# Fitting a nanobody to a greasy patch with a charged rim on glutathione S-transferase

This site on a Hyphomicrobiales glutathione S-transferase poses a mixed chemical problem. A binder must cover aromatic and aliphatic side chains and exposed glycines while accommodating the arginines, lysines and glutamates around them.

Target sequence: MYQAVGAPGSRLTRVLWMLEELGEPYEIVKAKQHSETMRRYNPSGKMPALVDGDFVLTDSAAICTYLSKKHAEKGFGPEPGLRGEAEMEAWMQFAQSELEAPLWNKLRHKFILPETYRADVSAATAHDFANEVKALEAKLGGRTYALGDRFSAADVILGHCGQWARGGKFAVESDEVNAYFERVLGRPALARAREREKETAAA

Starting nanobody: QVQLVESGGGLVQPGGRLRLSCAASGFTFDDALMQWYRQSPGTERELVAAIFLDGLFTDYGDSVKGRFTISRDNAKTTVYLEMNSLKPEDTATYYCSAAYGTDDYWGRGTQVTVSS

Computed backbone of the complex, before any changes:
């Protein structure tokens, strides 16, 4: 039984989504960012965390990679071997460090930073996200998913960025990338993860 | 079809309280940025409060901070605005708004009048 630690509607969604794709049982341990509860799992106070027995892992991309490789027979992990693992790692790094960055920067300036440190970053983040959409289009190269014909942990991170783009008022100026986000965000496993989040938020 | 239906407006005395509700349908509510705006005659619409995702991200206009609280109930696809310590300056039509991708959706508004 896995424990997924964090708050509904955060990067916790990435962990729940991966677990639903795998069909693995889990429970949600509700914890707010920087709370005493969250710090028991991550000294930085950031979420999410995964508990697998006596193993505690942080960073949503690392967690999704771990789960995909632990359940490799389910087919959501990298192709076996050095090159396959490097390819998925490159996608995970692109998704979290390049595609997500303008999205998070706009969200943090609008909602998270103390007011004295907020700036209007809408123009800069829109510019940067448009460039990352072009990069994503080129990297996808017409393929259905990041690793080709099959959905993987990389698509969970990329797809979650698409969710943030929806509410962040970011244009997706590519028919291919827009279709890709619609495809991955329409997966039944994500719908199940969101339903679990609704139940947890209501409790 | 996207629908945003506001309710809970009315006439209230200064210092009073109101709770606005906005029932939403026709889009993926959980992914939308939900907002309350207001507009007085002869002015531009101004942001009152915003909430994204399950309440992790919230923001308020300077004039309402500490007095108003935005919240959402994703199970009911409803966003709320709790208004306390109301002032005559809060008199306006209050609009529910949803941003989803590049689309902006607006309700028809509900009137709040603070008489003094």
């Amino acid at each position: 039984m896995y424990q997924a630690v964090g708050a509904p509607g955060s990067r916790l969604t990435r962990v729940l989504w991966m677990l639903e794709e795998l069909g693995e049982p889990y429970e949600i341990v509700k914890a707010k960012q920087h709370s005493e509860t969250m710090r028991r799992y991550n000294p930085s106070g950031k979420m999410p965390a995964l508990v697998d027995g006596d193993f505690v892992l942080t960073d949503s991309a690392a967690i999704c990679t771990y789960l995909s490789k632990k359940h490799a027979e389910k087919g959501f992990g990298p192709e076996p071997g050095l090159r396959g693992e490097a390819e998925m790692e490159a996608w995970m790094q692109f998704a979290q460090s390049e595609l997500e960055a303008p999205l998070w920067n706009k969200l943090r300036h609008k909602f998270i930073l103390p007011e004295t440190y907020r700036a209007d970053v809408s123009a800069a983040t829109a510019h940067d996200f448009a460039n990352e959409v072009k990069a994503l289009e080129a990297k996808l190269g017409g393929r259905t998913y990041a690793l080709g014909d099959r959905f993987s942990a990389a698509d969970v991170i990329l797809g979650h960025c698409g969710q943030w783009a929806r509410g962040g008022k970011f244009a997706v100026e590519s028919d291919e990338v827009n279709a890709y986000f619609e495809r991955v965000l329409g997966r039944p496993a994500l719908a199940r993860a969101r339903e679990r989040e609704k139940e947890t938020a209501a409790a | 079809q996207v629908q945003l239906v506001e309710s809970g407006g009315g006439l209230v005395q200064p210092g009073g309280r109101l709770r606005l509700s906005c029932a939403a349908s026709g889009f993926t509510f959980d992914d939308a940025l939900m907002q309350w705006y207001r507009q007085s005659p002869g002015t531009e619409r101004e942001l009152v409060a915003a909430i994204f995702l399950d309440g992790l991200f919230t923001d308020y206009g300077d004039s309402v901070k500490g007095r108003f609280t935005i919240s959402r109930d994703n199970a009911k696809t409803t966003v709320y605005l709790e208004m306390n310590s109301l002032k005559p300056e809060d008199t306006a039509t209050y609009y529910c708004s949803a941003a989803y991708g590049t689309d902006d959706y607006w309700g028809r508004g509900t009137q709040v009048t603070v008489s003094s």

Numbering is sequential along each chain, with no antibody scheme applied. All structures and outcomes here are computational predictions, untested by experiment.

Initially, the binder's CDR2 covers the hydrophobic patch around target Phe111, while CDR1 and CDR3 meet the basic rim. Each variant mutates the reference, meaning the best design so far, and is discarded unless it improves on it.

## F52Y+Y100L

The predicted verdict on F52Y+Y100L is strongly detrimental. The variant cannot be placed reliably on the target. In the reference, CDR2's Phe52 lies against target Leu107, Phe111, Trp164 and Gly167, and CDR3's Tyr100 hydrogen-bonds to target Arg166. Burying a hydroxyl at 52 or losing one at 100 could be responsible.

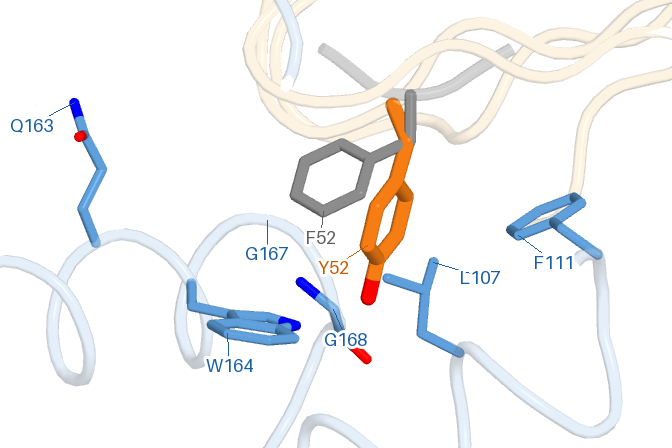
F52Y near target Leu107, Phe111 and Trp164, with the old side chain gray, the new one orange and target residues blue. The close-ups each come from a single predicted structure, whose polar contacts are dashed; the text counts only contacts that most of the models share.

## D30Y+L33D

Carrying D30Y+L33D, the binder is predicted to be severely impaired. No dependable binding geometry emerges. In CDR1, Tyr30 cannot reproduce the Asp30 salt bridge to target Lys198, and Asp33 puts a charge where leucine covered target Gly167. Either could be costly.

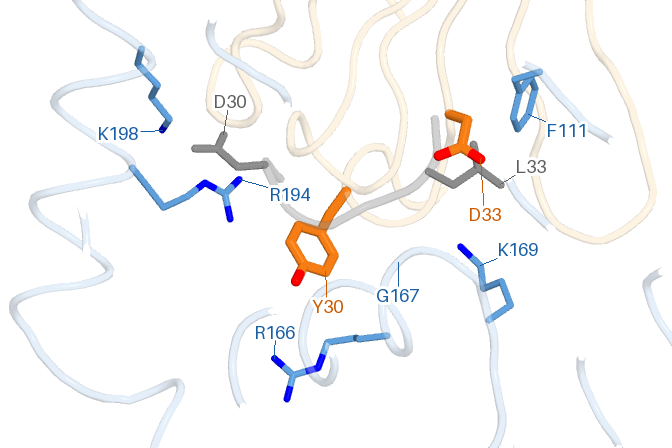
D30Y+L33D with target Phe111, Gly167, Lys169 and Lys198.

## D30F+D54F

In terms of predicted binding, D30F+D54F is a large step backward. Phe30 touches target Lys198 but forfeits the salt bridge. In CDR2, Asp54 touched target Pro8 and hydrogen-bonded to the Gly9 backbone; Phe54 instead contacts Gly9, Glu197 and Lys198. Binder Asp31 also loses its salt bridge to target Arg166, so weakened charge pairing along the rim may explain the decline.

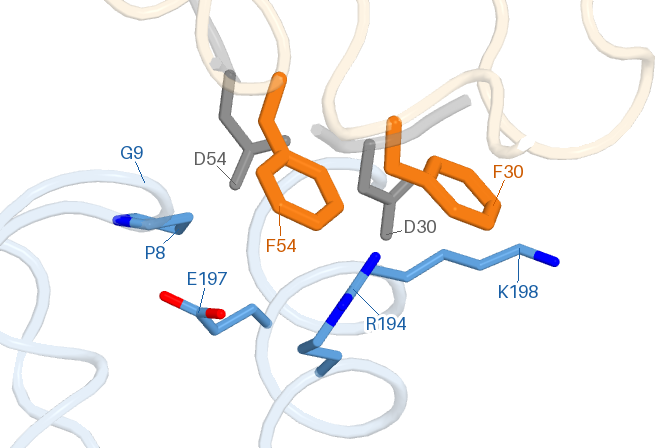
D30F+D54F with target Pro8, Gly9, Glu197 and Lys198.

## F52E+D59Y

There is reason to expect that F52E+D59Y makes binding much weaker. The model finds no trustworthy complex. Glu52 brings a carboxylate to the hydrophobic patch, while Tyr59 removes CDR2's salt bridge to target Arg118. Both are plausible liabilities.

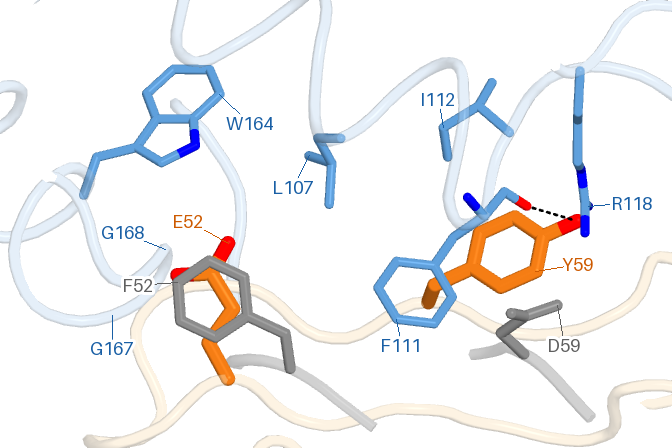
F52E+D59Y with target Leu107, Phe111, Arg118 and Trp164.

## F57Y

The sequence containing F57Y is predicted to bind far more loosely. CDR2's Phe57 rests against target Trp104, Leu107, Phe111 and Ile112, whereas the tyrosine variant has no reliable placement. The hydroxyl may be hard to accommodate in this particular background.

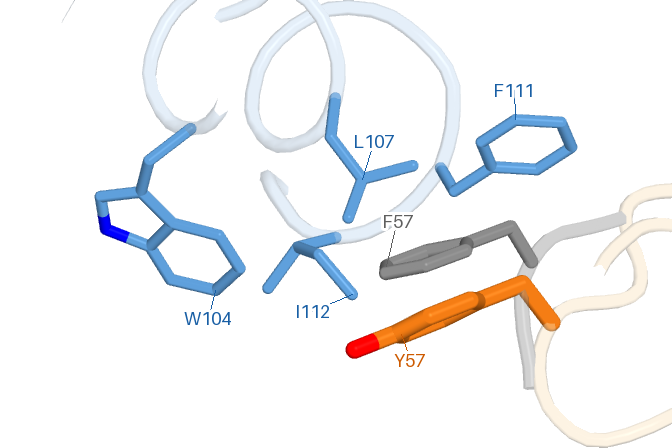
F57Y with target Trp104, Leu107, Phe111 and Ile112.

## F52L+D104N

For F52L+D104N, the computed verdict is detrimental. Leu52 retains target Phe111 and Gly167 but no longer reaches Leu107 or Trp164. In CDR3, neutral Asn104 only grazes target Lys169, with which aspartate formed a salt bridge. Lost hydrophobic coverage and lost charge pairing may both contribute.

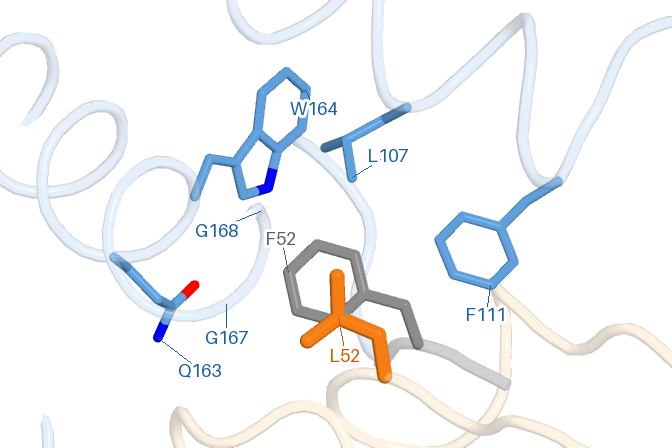
F52L with target Leu107, Phe111, Trp164 and Gly167.

## D54F+F57Y

Carrying D54F+F57Y, the binder is predicted to bind better, and it becomes the reference. Phe54 gives up the hydrogen bond to target Gly9 but spreads across Pro8, Gly9, Arg194, Glu197 and Lys198. It also removes a negative charge beside Glu197. Tyr57 keeps target Leu107, Phe111 and Ile112, losing Trp104.

Elsewhere, binder Leu33 gains a backbone hydrogen bond to target Gly167, and binder Ala50 and Leu53 reach the patch, although Asp31 loses its bonds to target Gln163 and Arg166.

Since F57Y alone fares badly, D54F is what rescues it, perhaps through broader contact and less repulsion. Yet D54F fares badly alongside D30F, so context matters.

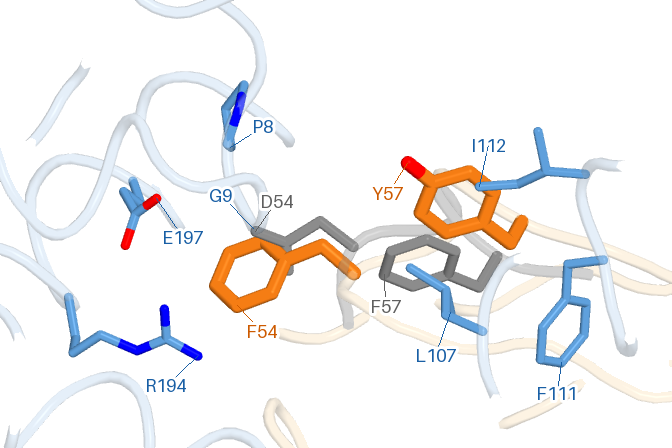
D54F+F57Y with target Pro8, Gly9, Phe111, Ile112 and Glu197.

## A99G

In terms of predicted binding, A99G is neither a gain nor a loss, and alanine stays. CDR3's Ala99 leans on target Lys169, whereas glycine merely brushes Arg166, Gly167 and Lys169. The methyl group apparently contributes little.

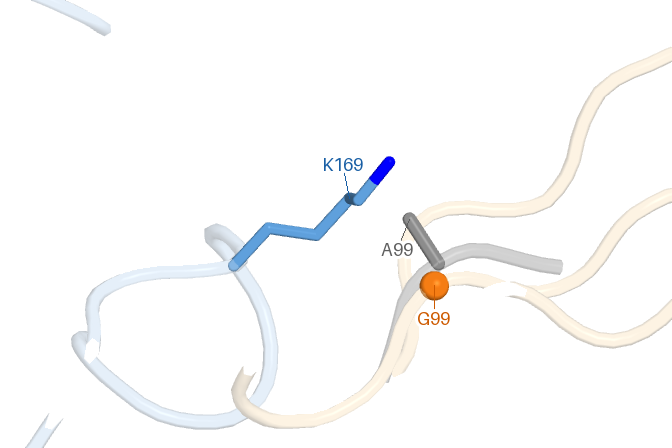
A99G beside target Lys169.

## Y100E

There is reason to expect that Y100E makes binding stronger, and it joins the reference. By now Tyr100 touches target Arg166 without a hydrogen bond, and glutamate keeps that contact. A negative charge plausibly suits this basic rim, although no salt bridge is modelled. Binder Asp31 also regains its hydrogen bond to target Gln163.

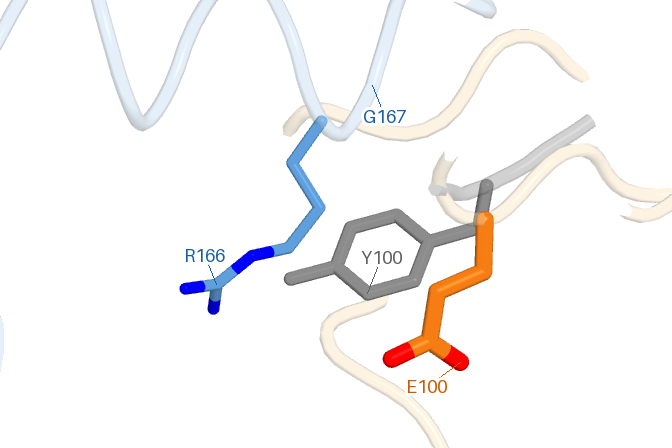
Y100E beside target Arg166 and Gly167.

## F52L+T102N

The sequence containing F52L+T102N is expected to bind much more loosely. Leu52 holds only target Phe111, abandoning Leu107, Trp164, Gly167 and Gly168, and binder Leu33 loses its backbone hydrogen bond. CDR3's Asn102 touches target Ala171 just as threonine did. Suspicion again falls on the missing ring, though F52L is not isolated.

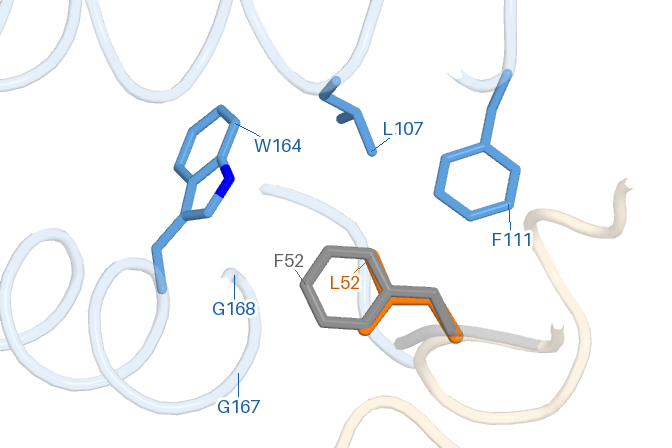
F52L with target Leu107, Phe111, Trp164 and Gly168.

## Y57F+G101A

The modelled verdict on Y57F+G101A is strongly detrimental. Phe57 keeps tyrosine's contacts with target Leu107, Phe111 and Ile112, and CDR3's Ala101 keeps glycine's backbone hydrogen bond to target Arg166. Binder Phe52 loses target Trp164 and binder Leu33 loses target Phe111, but these shifts do not clearly explain so large a drop.

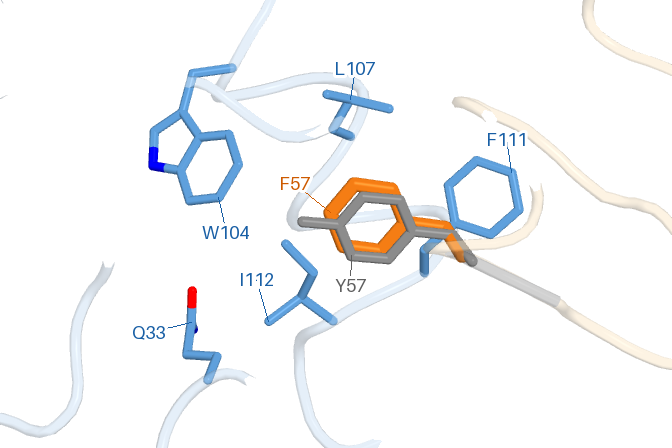
Y57F with target Leu107, Phe111 and Ile112.

## F52R+G101L

Carrying F52R+G101L, the binder is predicted to be greatly impaired. Its position on the target becomes uncertain. Arg52 puts a charge where phenylalanine covered the patch, and Leu101 adds bulk where the binder's backbone meets target Arg166. Either could disrupt the fit.

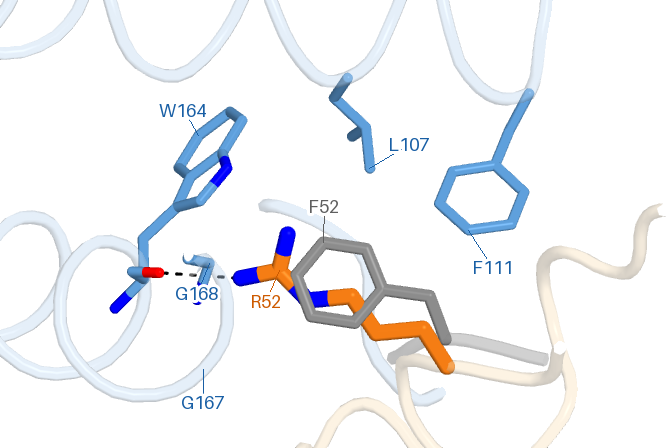
F52R with target Leu107, Phe111 and Trp164.

## D59E

In terms of predicted binding, D59E is a major step backward. No credible complex is obtained. Binder Asp59 touches target Phe111 and pairs with Arg118, close to the like-charged Glu115. Glutamate preserves the charge, so its extra length probably misplaces the carboxylate.

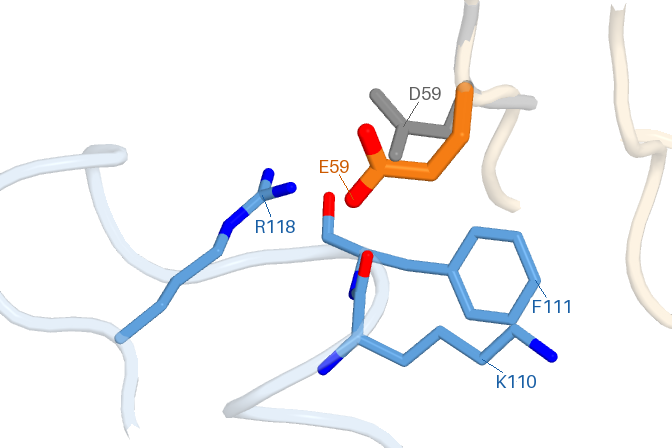
D59E, laid onto the earlier design's pose, with target Lys110, Phe111 and Arg118.

## Y57L

There is reason to expect that Y57L makes binding far weaker. The variant cannot be docked with confidence. Leucine is hydrophobic but may lack the flat surface that Tyr57 offers target Leu107, Phe111 and Ile112.

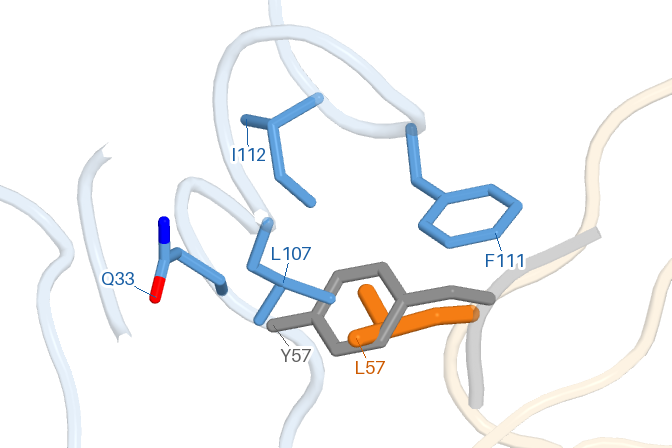
Y57L with target Leu107, Phe111 and Ile112.

## L53G+T102P

The sequence containing L53G+T102P is predicted to bind more tightly and becomes the reference. Gly53 surrenders leucine's contact with target Leu107 and only skims Pro8 and Gly9. Pro102 adds target Phe170 to the existing Ala171 contact, while binder Leu33 and Asp104 gain contact with target Lys169. Proline may stiffen CDR3 and glycine may relax CDR2, but their contributions cannot be separated.

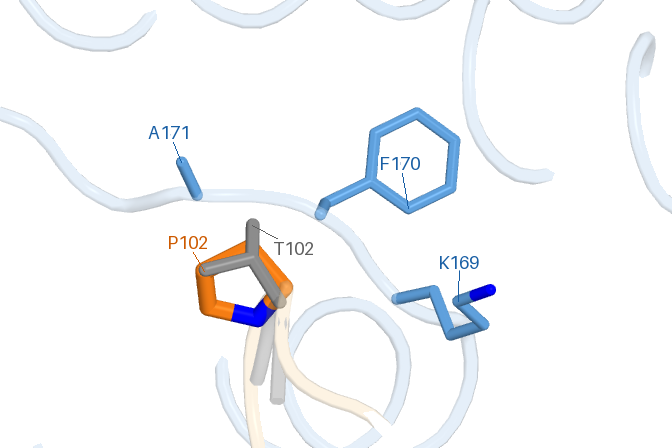
T102P with target Lys169, Phe170 and Ala171.

## A50L

For A50L, the predicted verdict is strongly detrimental. The binding arrangement is left unresolved. CDR2's Ala50 already touches target Phe111, so leucine probably overfills the space.

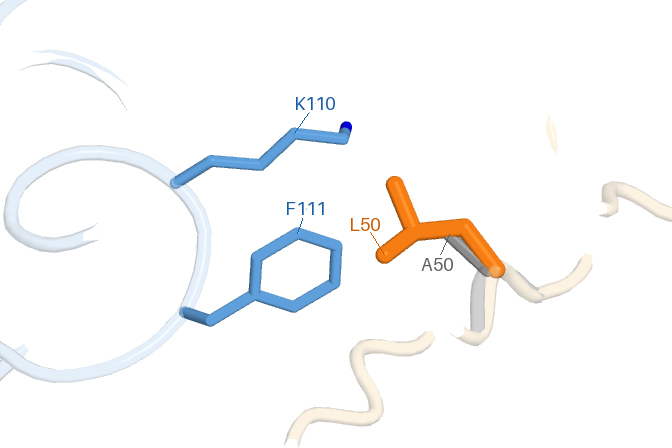
A50L, laid onto the earlier design's pose, with target Lys110 and Phe111.

## The resulting design

The best design carries L53G+D54F+Y57 in CDR2, the tyrosine coming from F57Y, and Y100E+T102P in CDR3. Its interface is modelled confidently, and its predicted binding is far better than the starting nanobody's.

Final sequence: QVQLVESGGGLVQPGGRLRLSCAASGFTFDDALMQWYRQSPGTERELVAAIFGFGLYTDYGDSVKGRFTISRDNAKTTVYLEMNSLKPEDTATYYCSAAEGPDDYWGRGTQVTVSS

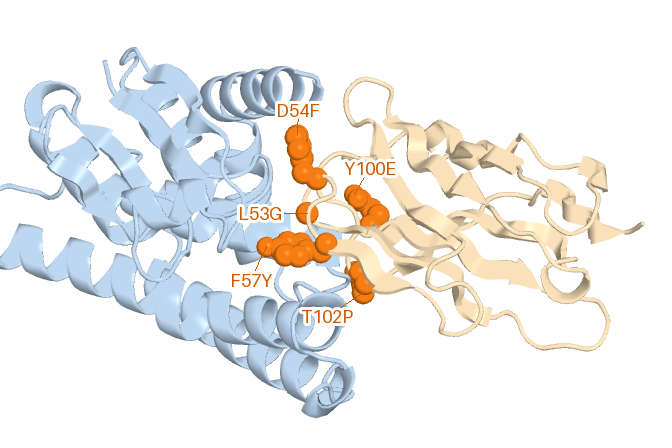
The whole final complex, with the target pale blue, the binder pale orange and side chains that differ from the start as orange spheres.

## What this target wants

The predictions favor aromatic rings at binder positions 52 and 57 over target Leu107 and Phe111, with a small alanine at 50. Every variant replacing Phe52 fares worse, though each carries a second mutation. Phe54, covering target Pro8, Gly9 and the helix bearing Glu197, is favored together with Tyr57, as is Gly53 with Pro102.

Around the rim, they favor acidic binder residues: Asp30 for target Lys198, Asp31 for Arg194, Asp59 for Arg118, Glu100 for Arg166 and Asp104 for Lys169. Binder Leu33 and Gly101 supply backbone hydrogen bonds to target Gly167 and Arg166.

They argue against charge at 52, leucine at 57, extra bulk at 50 and possibly 101, and even the conservative lengthening of Asp59. Position 57 also cautions against assuming that a mutation behaves alike in every background.